# A minibinder against a double zinc ribbon domain-containing protein

The starting design is a helical, 87-residue minibinder that lies against its target, a double zinc ribbon domain-containing protein, mainly through its second helix. All structures and binding effects described here are computed, not measured in a laboratory.

Target sequence: MVHVLDFLLPPRCGGCRRIGSWLCGGCRARIRHLEEPLCRRCGVELPSARRECGCRARLKSLSRLRSAVAYEGPIERAVHRFKYEGWRRLAVPLAMLIAERLAVEGVSAPWVVSVPLHPQRLGQRGFNQAELLARELRRRLALGSPAGVLVRTRPNPPQVGQDRKRRFENVAGAFVWKGGAIEAESILLVDDVATTGATLDACASALRAAGSGPVTGVSVARVNV

Starting design: MSDEEMLEFIIKNPKATSKFLRNLQNDIYDGVEDIEFGDDDSEFSAEEIIEMLILFLKIRKLIIQILTSDDKDLLSKESKELLEEFV

Folding the sequences together gives this model.
Amino acid sequence: MVHVLDFLLPPRCGGCRRIGSWLCGGCRARIRHLEEPLCRRCGVELPSARRECGCRARLKSLSRLRSAVAYEGPIERAVHRFKYEGWRRLAVPLAMLIAERLAVEGVSAPWVVSVPLHPQRLGQRGFNQAELLARELRRRLALGSPAGVLVRTRPNPPQVGQDRKRRFENVAGAFVWKGGAIEAESILLVDDVATTGATLDACASALRAAGSGPVTGVSVARVNV
Amino acid sequence: MSDEEMLEFIIKNPKATSKFLRNLQNDIYDGVEDIEFGDDDSEFSAEEIIEMLILFLKIRKLIIQILTSDDKDLLSKESKELLEEFV
Repeated sequence: MVHVLDFLLPPRCGGCRRIGSWLCGGCRARIRHLEEPLCRRCGVELPSARRECGCRARLKSLSRLRSAVAYEGPIERAVHRFKYEGWRRLAVPLAMLIAERLAVEGVSAPWVVSVPLHPQRLGQRGFNQAELLARELRRRLALGSPAGVLVRTRPNPPQVGQDRKRRFENVAGAFVWKGGAIEAESILLVDDVATTGATLDACASALRAAGSGPVTGVSVARVNV
Repeated sequence: MSDEEMLEFIIKNPKATSKFLRNLQNDIYDGVEDIEFGDDDSEFSAEEIIEMLILFLKIRKLIIQILTSDDKDLLSKESKELLEEFV
């Protein structure tokens, strides 16, 4: 059925706009992958002179954070179209990048939960990118979700120019799980782009408080800050 | 709405047309996948998906008609590029 749609409604690449697929082989070949050494906890690229990542002091609720690729080039363009130009079908190839990363890392969990979008942004975009990614992961990997929903309880924090400490402070306590207790199962917590991991860690805190097992944060792309 | 009325609307409103087609494409693909995965939360019936597909293809045909005629000169370069994404 979907194959017939590709003939009748031909996809265009989120990276280069060429007809034929939602993320073409040429753009896939130009993806910048994260280069070792990587932080074993948060997955950020470490400079060769750096002895340690400071993330252990800040990522208190996530067991780890992994991003599939670097936020550059064709991925940056695809994420922009996904977020702002209504290219909802990009959730498919972008979620498969996450799935590939999970397979390489040997990470599995029965449940996938998305980072909630602030209500103002949901009204502007009409959909939650993280939930589209989570839905694709559940469908294609045969995973589920716990009964309930993660919600944002506070307005967006101040923007622009914030350092890592301020980003963590701005989101602390901003999320709550609405639902019954989670039965100690592992959770994949999904977002589209990760920077410091502050939002993912705040979401993980709410999931842990609801009784979850280990929470692995995953994103399509990682921004080096 | 007649074909002539649709042609006039497309020429006068290329950005709105492009956005409508994007949403229609999204909804058609989502609807087909919901059926294939057997999801009970499907928003559209098979009949509704077919109606959306017929509408998409009709609008696409009219865009092709505009872009292959002198009417293309009524469109800015940006507007042509937006509409060409669906052809």

Helix 2 of the binder spans a hydrophobic patch (target Leu5, Leu9 and Trp22) and a basic one (target Arg88, Arg89, Arg135, Arg139 and Arg140). Helix 3 also meets target Leu9, while helix 5 reaches target Arg12 and Arg17. Every mutation is made in the binder, on the current lead, which at first is the starting design.

## 1. Gln25Ile and Glu33His

Both positions lie in helix 2. Gln25 rests against target Trp22, and Glu33 forms salt bridges with target Arg89, Arg139 and Arg140, close to the like-charged Glu136.

The variant underperforms by a wide margin in silico and has no reliable binding pose. Removing a carboxylate from among the arginines is a plausible cause, although Ile25 may contribute.

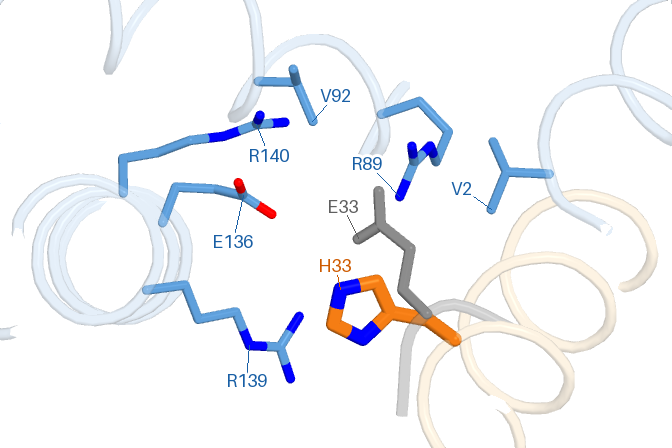
Glu33His near target Arg89, Arg139 and Arg140, with the old side chain gray, the new one orange and target residues blue. Throughout, dashed lines are the polar contacts of just the one model drawn; the discussion ignores those that don't recur across predictions.

## 2. Asn23Asp and Tyr29Arg

In helix 2, Asn23 only grazes target Arg88. Tyr29 nestles among target Val2, Leu5, Leu9, Trp22 and Arg89, hydrogen bonding to Asp6 and to the backbone of Leu5, Asp6 and Leu9.

Predicted affinity is much lower. Asp23 remains peripheral. Arg29 forms a salt bridge with target Asp6 but loses Val2 and Trp22, and binder Gln25 and Glu36 also give up packing contacts. A flexible, charged chain probably fills this largely hydrophobic site less well than a ring.

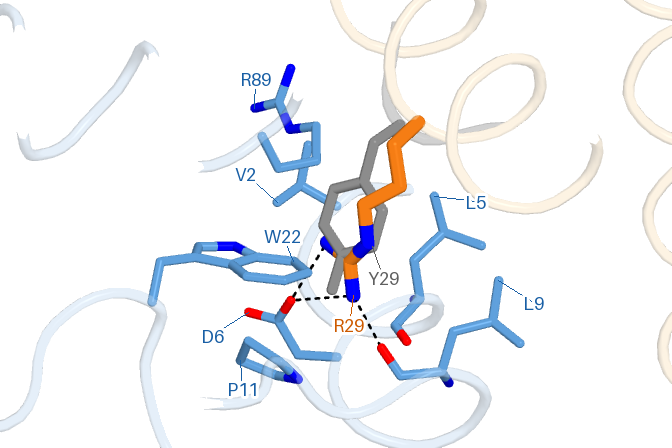
Tyr29Arg among target Leu5, Asp6, Leu9, Trp22 and Arg89.

## 3. Arg22Asn

Arg22, in helix 2, lies along target Gly86 and Trp87.

This variant underperforms the current lead in silico. Asn22 hydrogen bonds to the backbone of target Glu85 and Gly86, and binder Gln25 and Asn26 gain hydrogen bonds too. However, the Trp87 contact disappears, and binder Tyr29 no longer packs against target Val2 and Leu9. The added hydrogen bonds apparently do not repay the lost packing.

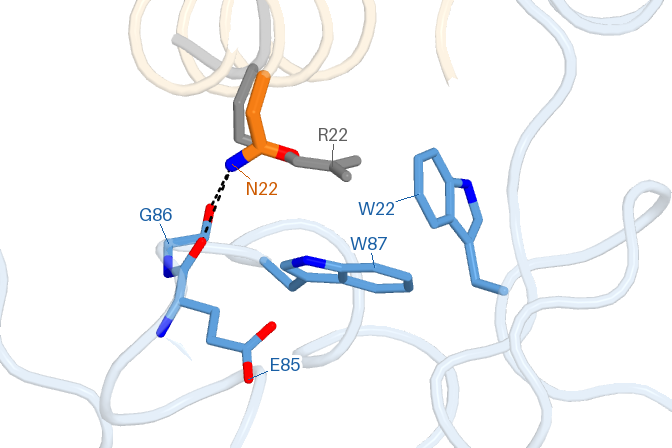
Arg22Asn beside target Glu85, Gly86 and Trp87.

## 4. Ile28Val

Ile28, in helix 2, contacts target Leu5 and Leu9.

Predicted affinity is higher, and the variant becomes the current lead. Val28 retains both leucine contacts, while binder Gln25 gains a hydrogen bond to the backbone of target Leu9 and binder Leu53 reaches target Leu8. Trimming one carbon may let the helices settle more closely against the patch.

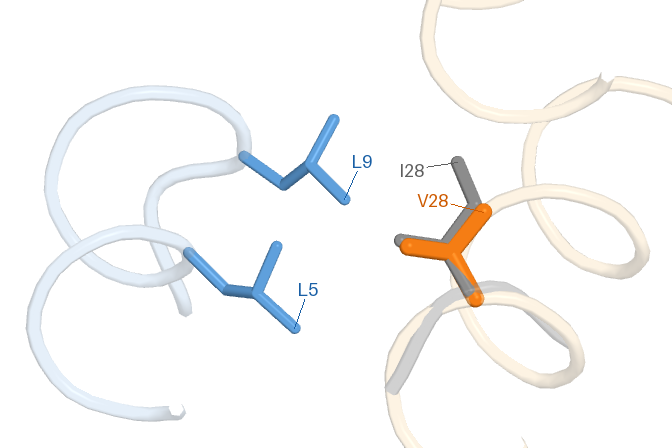
Ile28Val beside target Leu5 and Leu9.

## 5. Glu85Asn and Val87Ser

Binder Glu85, in helix 5, lies against target Arg12, hydrogen bonds to it through its own backbone, and forms a salt bridge with target Arg17. The terminal Val87 just brushes target Arg12 and Ile19.

The pair underperforms severely in silico, leaving no dependable pose. Losing the charge opposite Arg17 could matter, but this variant cannot separate the two mutations.

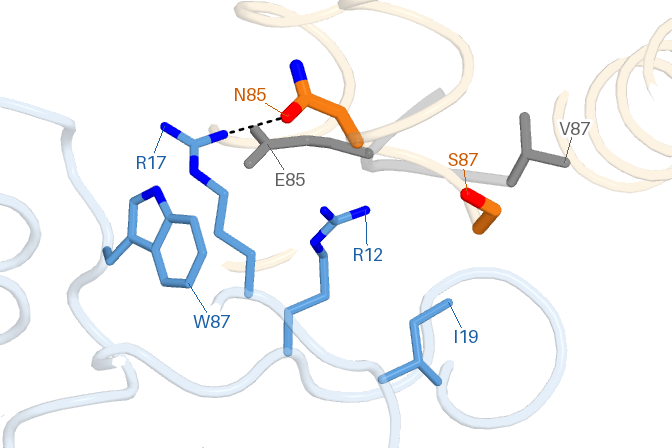
Glu85Asn and Val87Ser near target Arg12, Arg17 and Ile19.

## 6. Tyr29Lys and Glu33Ala

Binder Tyr29 packs and hydrogen bonds around target Leu5, Asp6 and Leu9, and one turn along, Glu33 pairs with target Arg89, Arg139 and Arg140.

Predicted affinity falls steeply, and the binder cannot be placed with confidence. Removing both the ring and the carboxylate likely weakens its hold on both patches, in unknown proportions.

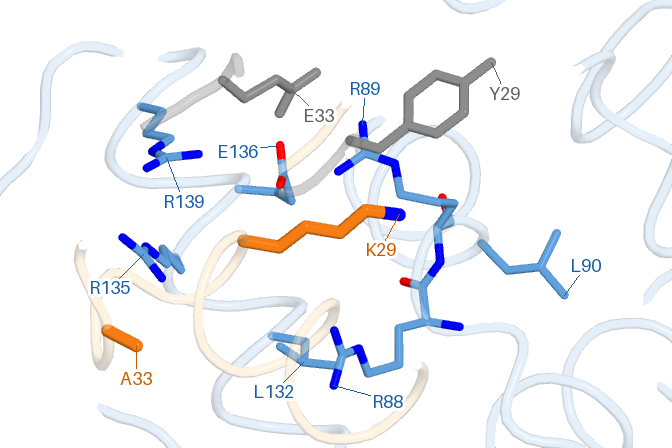
Tyr29Lys and Glu33Ala, laid onto the earlier design's pose, with target Arg88, Arg89 and Arg139.

## 7. Val87Ser

This time the terminal valine, which only skims target Arg12 and Ile19, is mutated alone.

The variant greatly underperforms in silico, and its pose is uncertain. Such faint contacts do not explain so large an effect. Val87Ser by itself could therefore account for the result of variant 5.

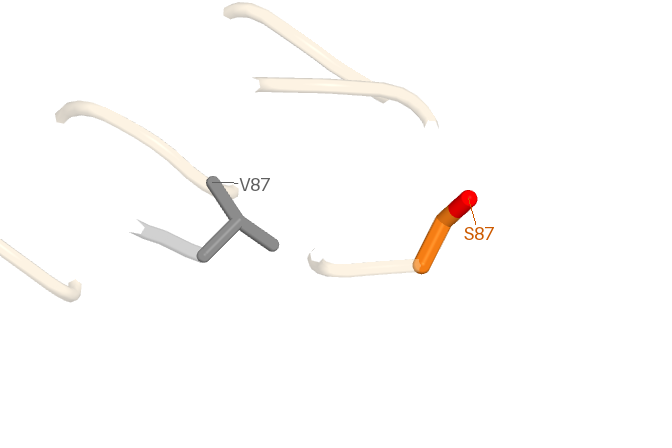
Val87Ser, laid onto the earlier design's pose, with no target residue close enough to be drawn.

## 8. Asn26Gly and Glu36Leu

In helix 2, Asn26 leans on target Arg88 and hydrogen bonds to the backbone of Gly86 and Arg88. Glu36 touches target Met1 and hydrogen bonds to the backbone of Met1 and Val2.

Predicted affinity is lower. Gly26 hardly reaches the target, and Leu36 keeps only the packing against Met1. Binder Lys19 gains contact with target Glu85, but binder Arg22 now sits near the like-charged target Arg12 and Arg17. Lost hydrogen bonds, repulsion and glycine's poor helix propensity may all contribute.

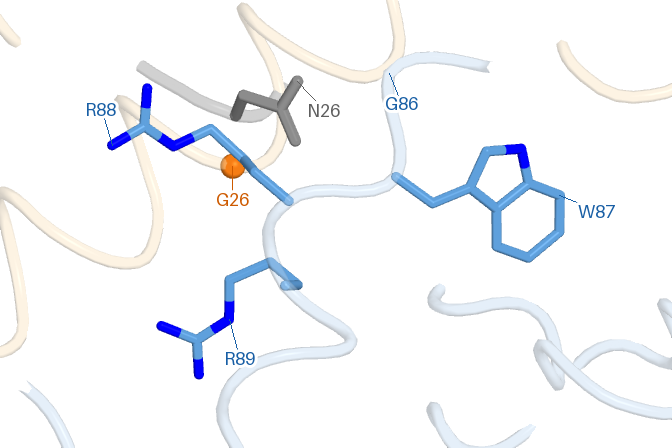
Asn26Gly beside target Gly86, Arg88 and Arg89.

## 9. Gln25Leu and Glu85Val

Binder Gln25 contacts target Trp22 and hydrogen bonds to the backbone of Leu9. Binder Glu85 engages target Arg12 and Arg17.

In silico, the variant falls far short of the current lead and yields no trustworthy pose. Neither hydrophobic side chain can supply the original hydrogen bond or salt bridge, so either mutation could be responsible.

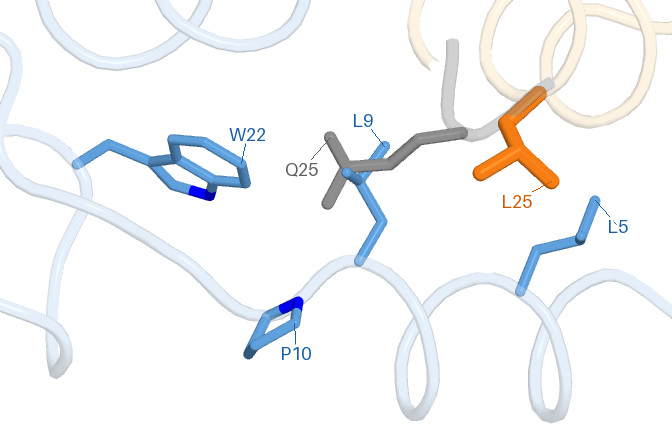
Gln25Leu near target Leu9, Pro10 and Trp22.

## 10. Asp30Lys and Asp39Thr

Asp30, in helix 2, forms salt bridges with target Arg88 and Arg89. Asp39, in the following loop, pairs with target Arg139.

The variant underperforms in silico. Lys30 makes no lasting contact, and Thr39 scarcely meets Arg139. Binder Glu33 also loses its salt bridge to target Arg140, and binder Glu85 its packing against Arg12. Making the binder less negative opposite these arginines is the likely cost.

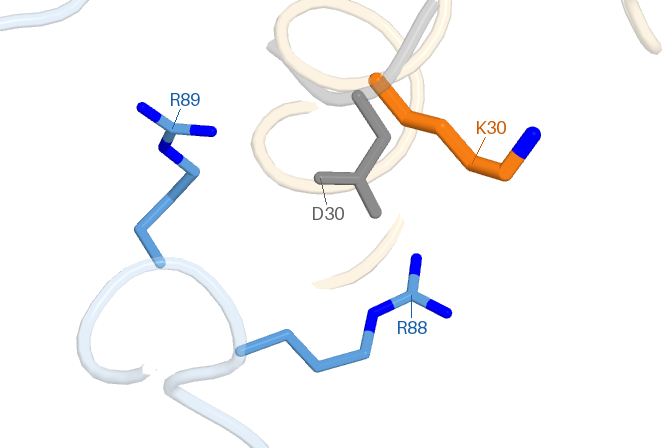
Asp30Lys opposite target Arg88 and Arg89.

## 11. Glu85Asn

Binder Glu85, the partner of target Arg12 and Arg17, is now replaced on its own.

Predicted affinity is far lower, with no reliable pose. Each mutation in variant 5 is thus damaging alone. Both asparagine and valine lack the charge and reach of glutamate, which suggests that the salt bridge to Arg17 helps secure this end of the binder.

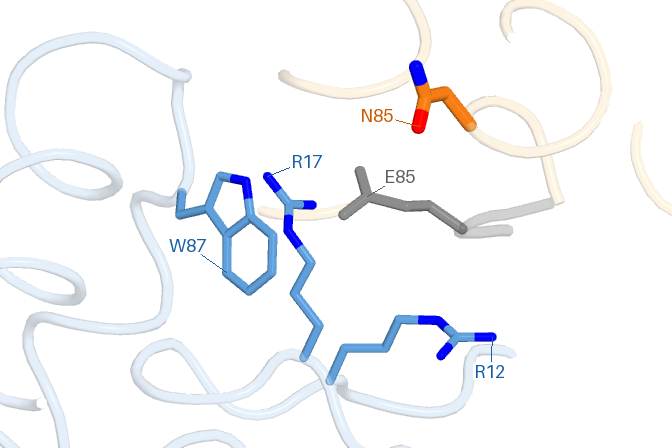
Glu85Asn, laid onto the earlier design's pose, near target Arg12 and Arg17.

## 12. Asp30Glu

Binder Asp30 bridges target Arg88 and Arg89, and this mutation lengthens it while keeping its charge.

The variant performs on a par with the current lead in silico and is not adopted. Glu30 pairs with Arg88 but not Arg89. Together with variant 10, this suggests that charge matters more here than exact geometry.

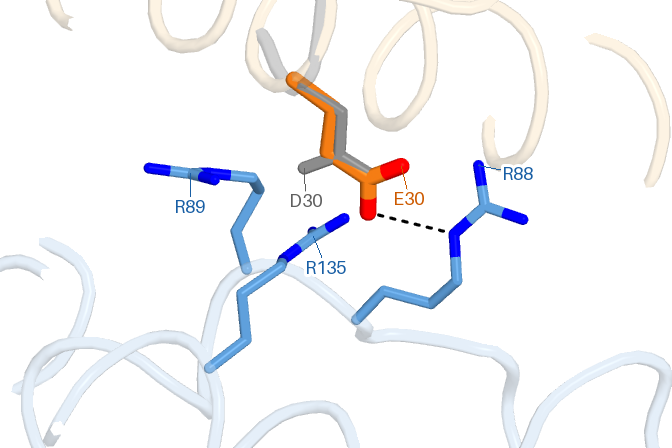
Asp30Glu near target Arg88, Arg89 and Arg135.

## 13. Glu33Pro

Glu33 points from within helix 2 toward target Arg89, Arg139 and Arg140.

Predicted affinity drops sharply, and no convincing pose emerges. Histidine, alanine and proline all remove the charge here, and all appear in variants that fare poorly. Only proline is tested alone, however, and it may also distort the helix.

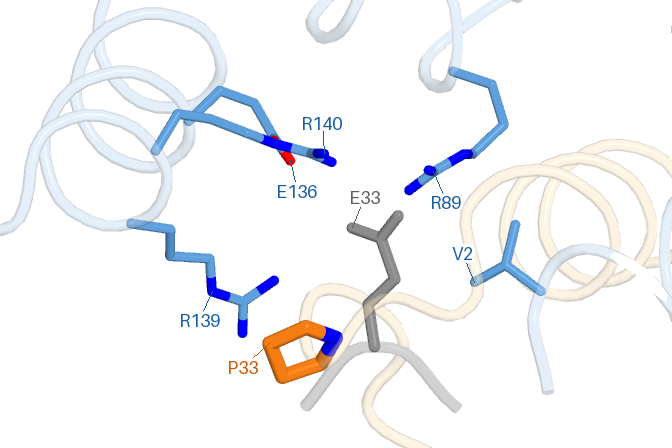
Glu33Pro, laid onto the earlier design's pose, near target Arg89, Arg139 and Arg140.

## 14. Asp39Asn and Leu53Met

The loop residue Asp39 pairs with target Arg139, and Leu53, in helix 3, contacts target Leu8 and Leu9.

Predicted affinity is essentially unchanged, so the current lead stays. Asn39 makes only marginal contact with Arg139, while Met53 shifts to target Leu5. Unless the effects cancel, the Asp39 salt bridge is dispensable, which points toward Asp30Lys as the main liability in variant 10.

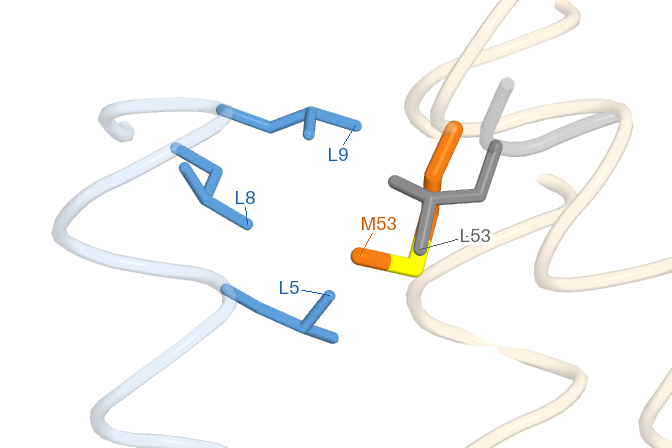
Leu53Met beside target Leu5, Leu8 and Leu9.

## 15. Val28Ala and Tyr29Phe

Binder Val28 sits against target Leu5 and Leu9. Its neighbor Tyr29 combines ring packing with hydrogen bonds to target Leu5, Asp6 and Leu9.

The variant underperforms heavily in silico. Ala28 is almost out of reach of the leucines, and binder Leu53 trades target Leu8 for Leu5. Phe29 keeps much of the packing but loses Trp22 and all the hydrogen bonds. The missing hydroxyl probably matters, though alanine may also be too small.

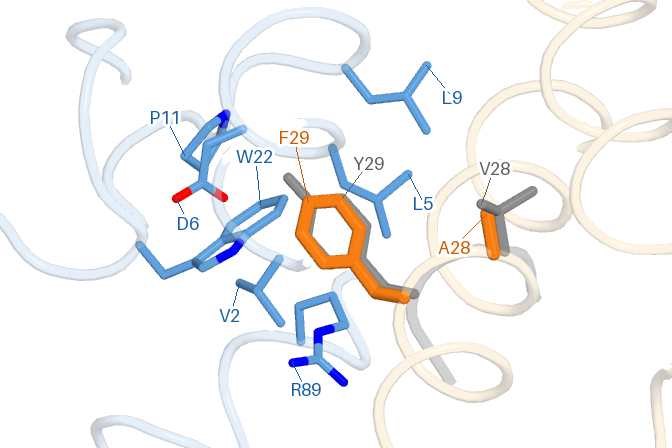
Tyr29Phe and Val28Ala near target Leu5, Asp6, Leu9 and Trp22.

## 16. Leu53Thr and Glu84Asp

Leu53, in helix 3, rests on target Leu8 and Leu9. Glu84, in helix 5, has only slight contact with target Arg12 in the current lead.

The variant outperforms the current lead in silico, and both mutations are kept. Thr53 largely withdraws from the leucines, Asp84 hydrogen bonds to Arg12 through its own backbone, and binder Gln25 gains packing against target Leu9. The smaller side chains may allow a better overall fit, but neither can be credited separately.

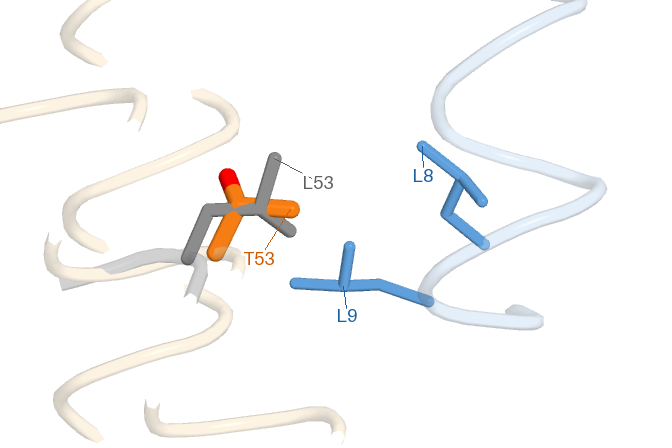
Leu53Thr beside target Leu8 and Leu9.

## What the target wants from a binder

The best design is variant 16, which carries Ile28Val, Leu53Thr and Glu84Asp. It has higher predicted affinity than the starting design and a confidently modelled interface.

Final design: MSDEEMLEFIIKNPKATSKFLRNLQNDVYDGVEDIEFGDDDSEFSAEEIIEMTILFLKIRKLIIQILTSDDKDLLSKESKELLDEFV

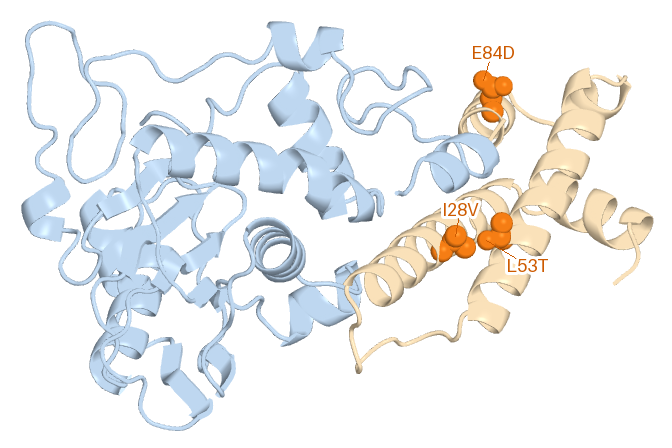
The final complex, with the target pale blue, the binder pale orange and side chains that differ from the start shown as orange spheres.

At the hydrophobic patch, the predictions favor a binder that both packs and hydrogen bonds. Valine is preferred to isoleucine at position 28. Tyr29 and Gln25 appear to serve both roles, although neither was mutated alone. Along the target's Gly86 to Arg88 stretch, Arg22 is preferred to asparagine, and Asn26 supplies hydrogen bonds to the backbone.

Opposite the target's arginines, the predictions favor acidic side chains: Glu33, aspartate or glutamate at position 30, and Glu85. Binder Asp27 and Asp34 also form salt bridges but are untested, while position 39 seems more tolerant. Thr53 and Asp84 are favored as a pair.

The changes to avoid, by these predictions, are removing or reversing the charge at positions 30, 33 and 85, putting proline or glycine in helix 2, and giving up the ring or hydroxyl of Tyr29. Val87 is also best kept, although its contacts do not reveal why.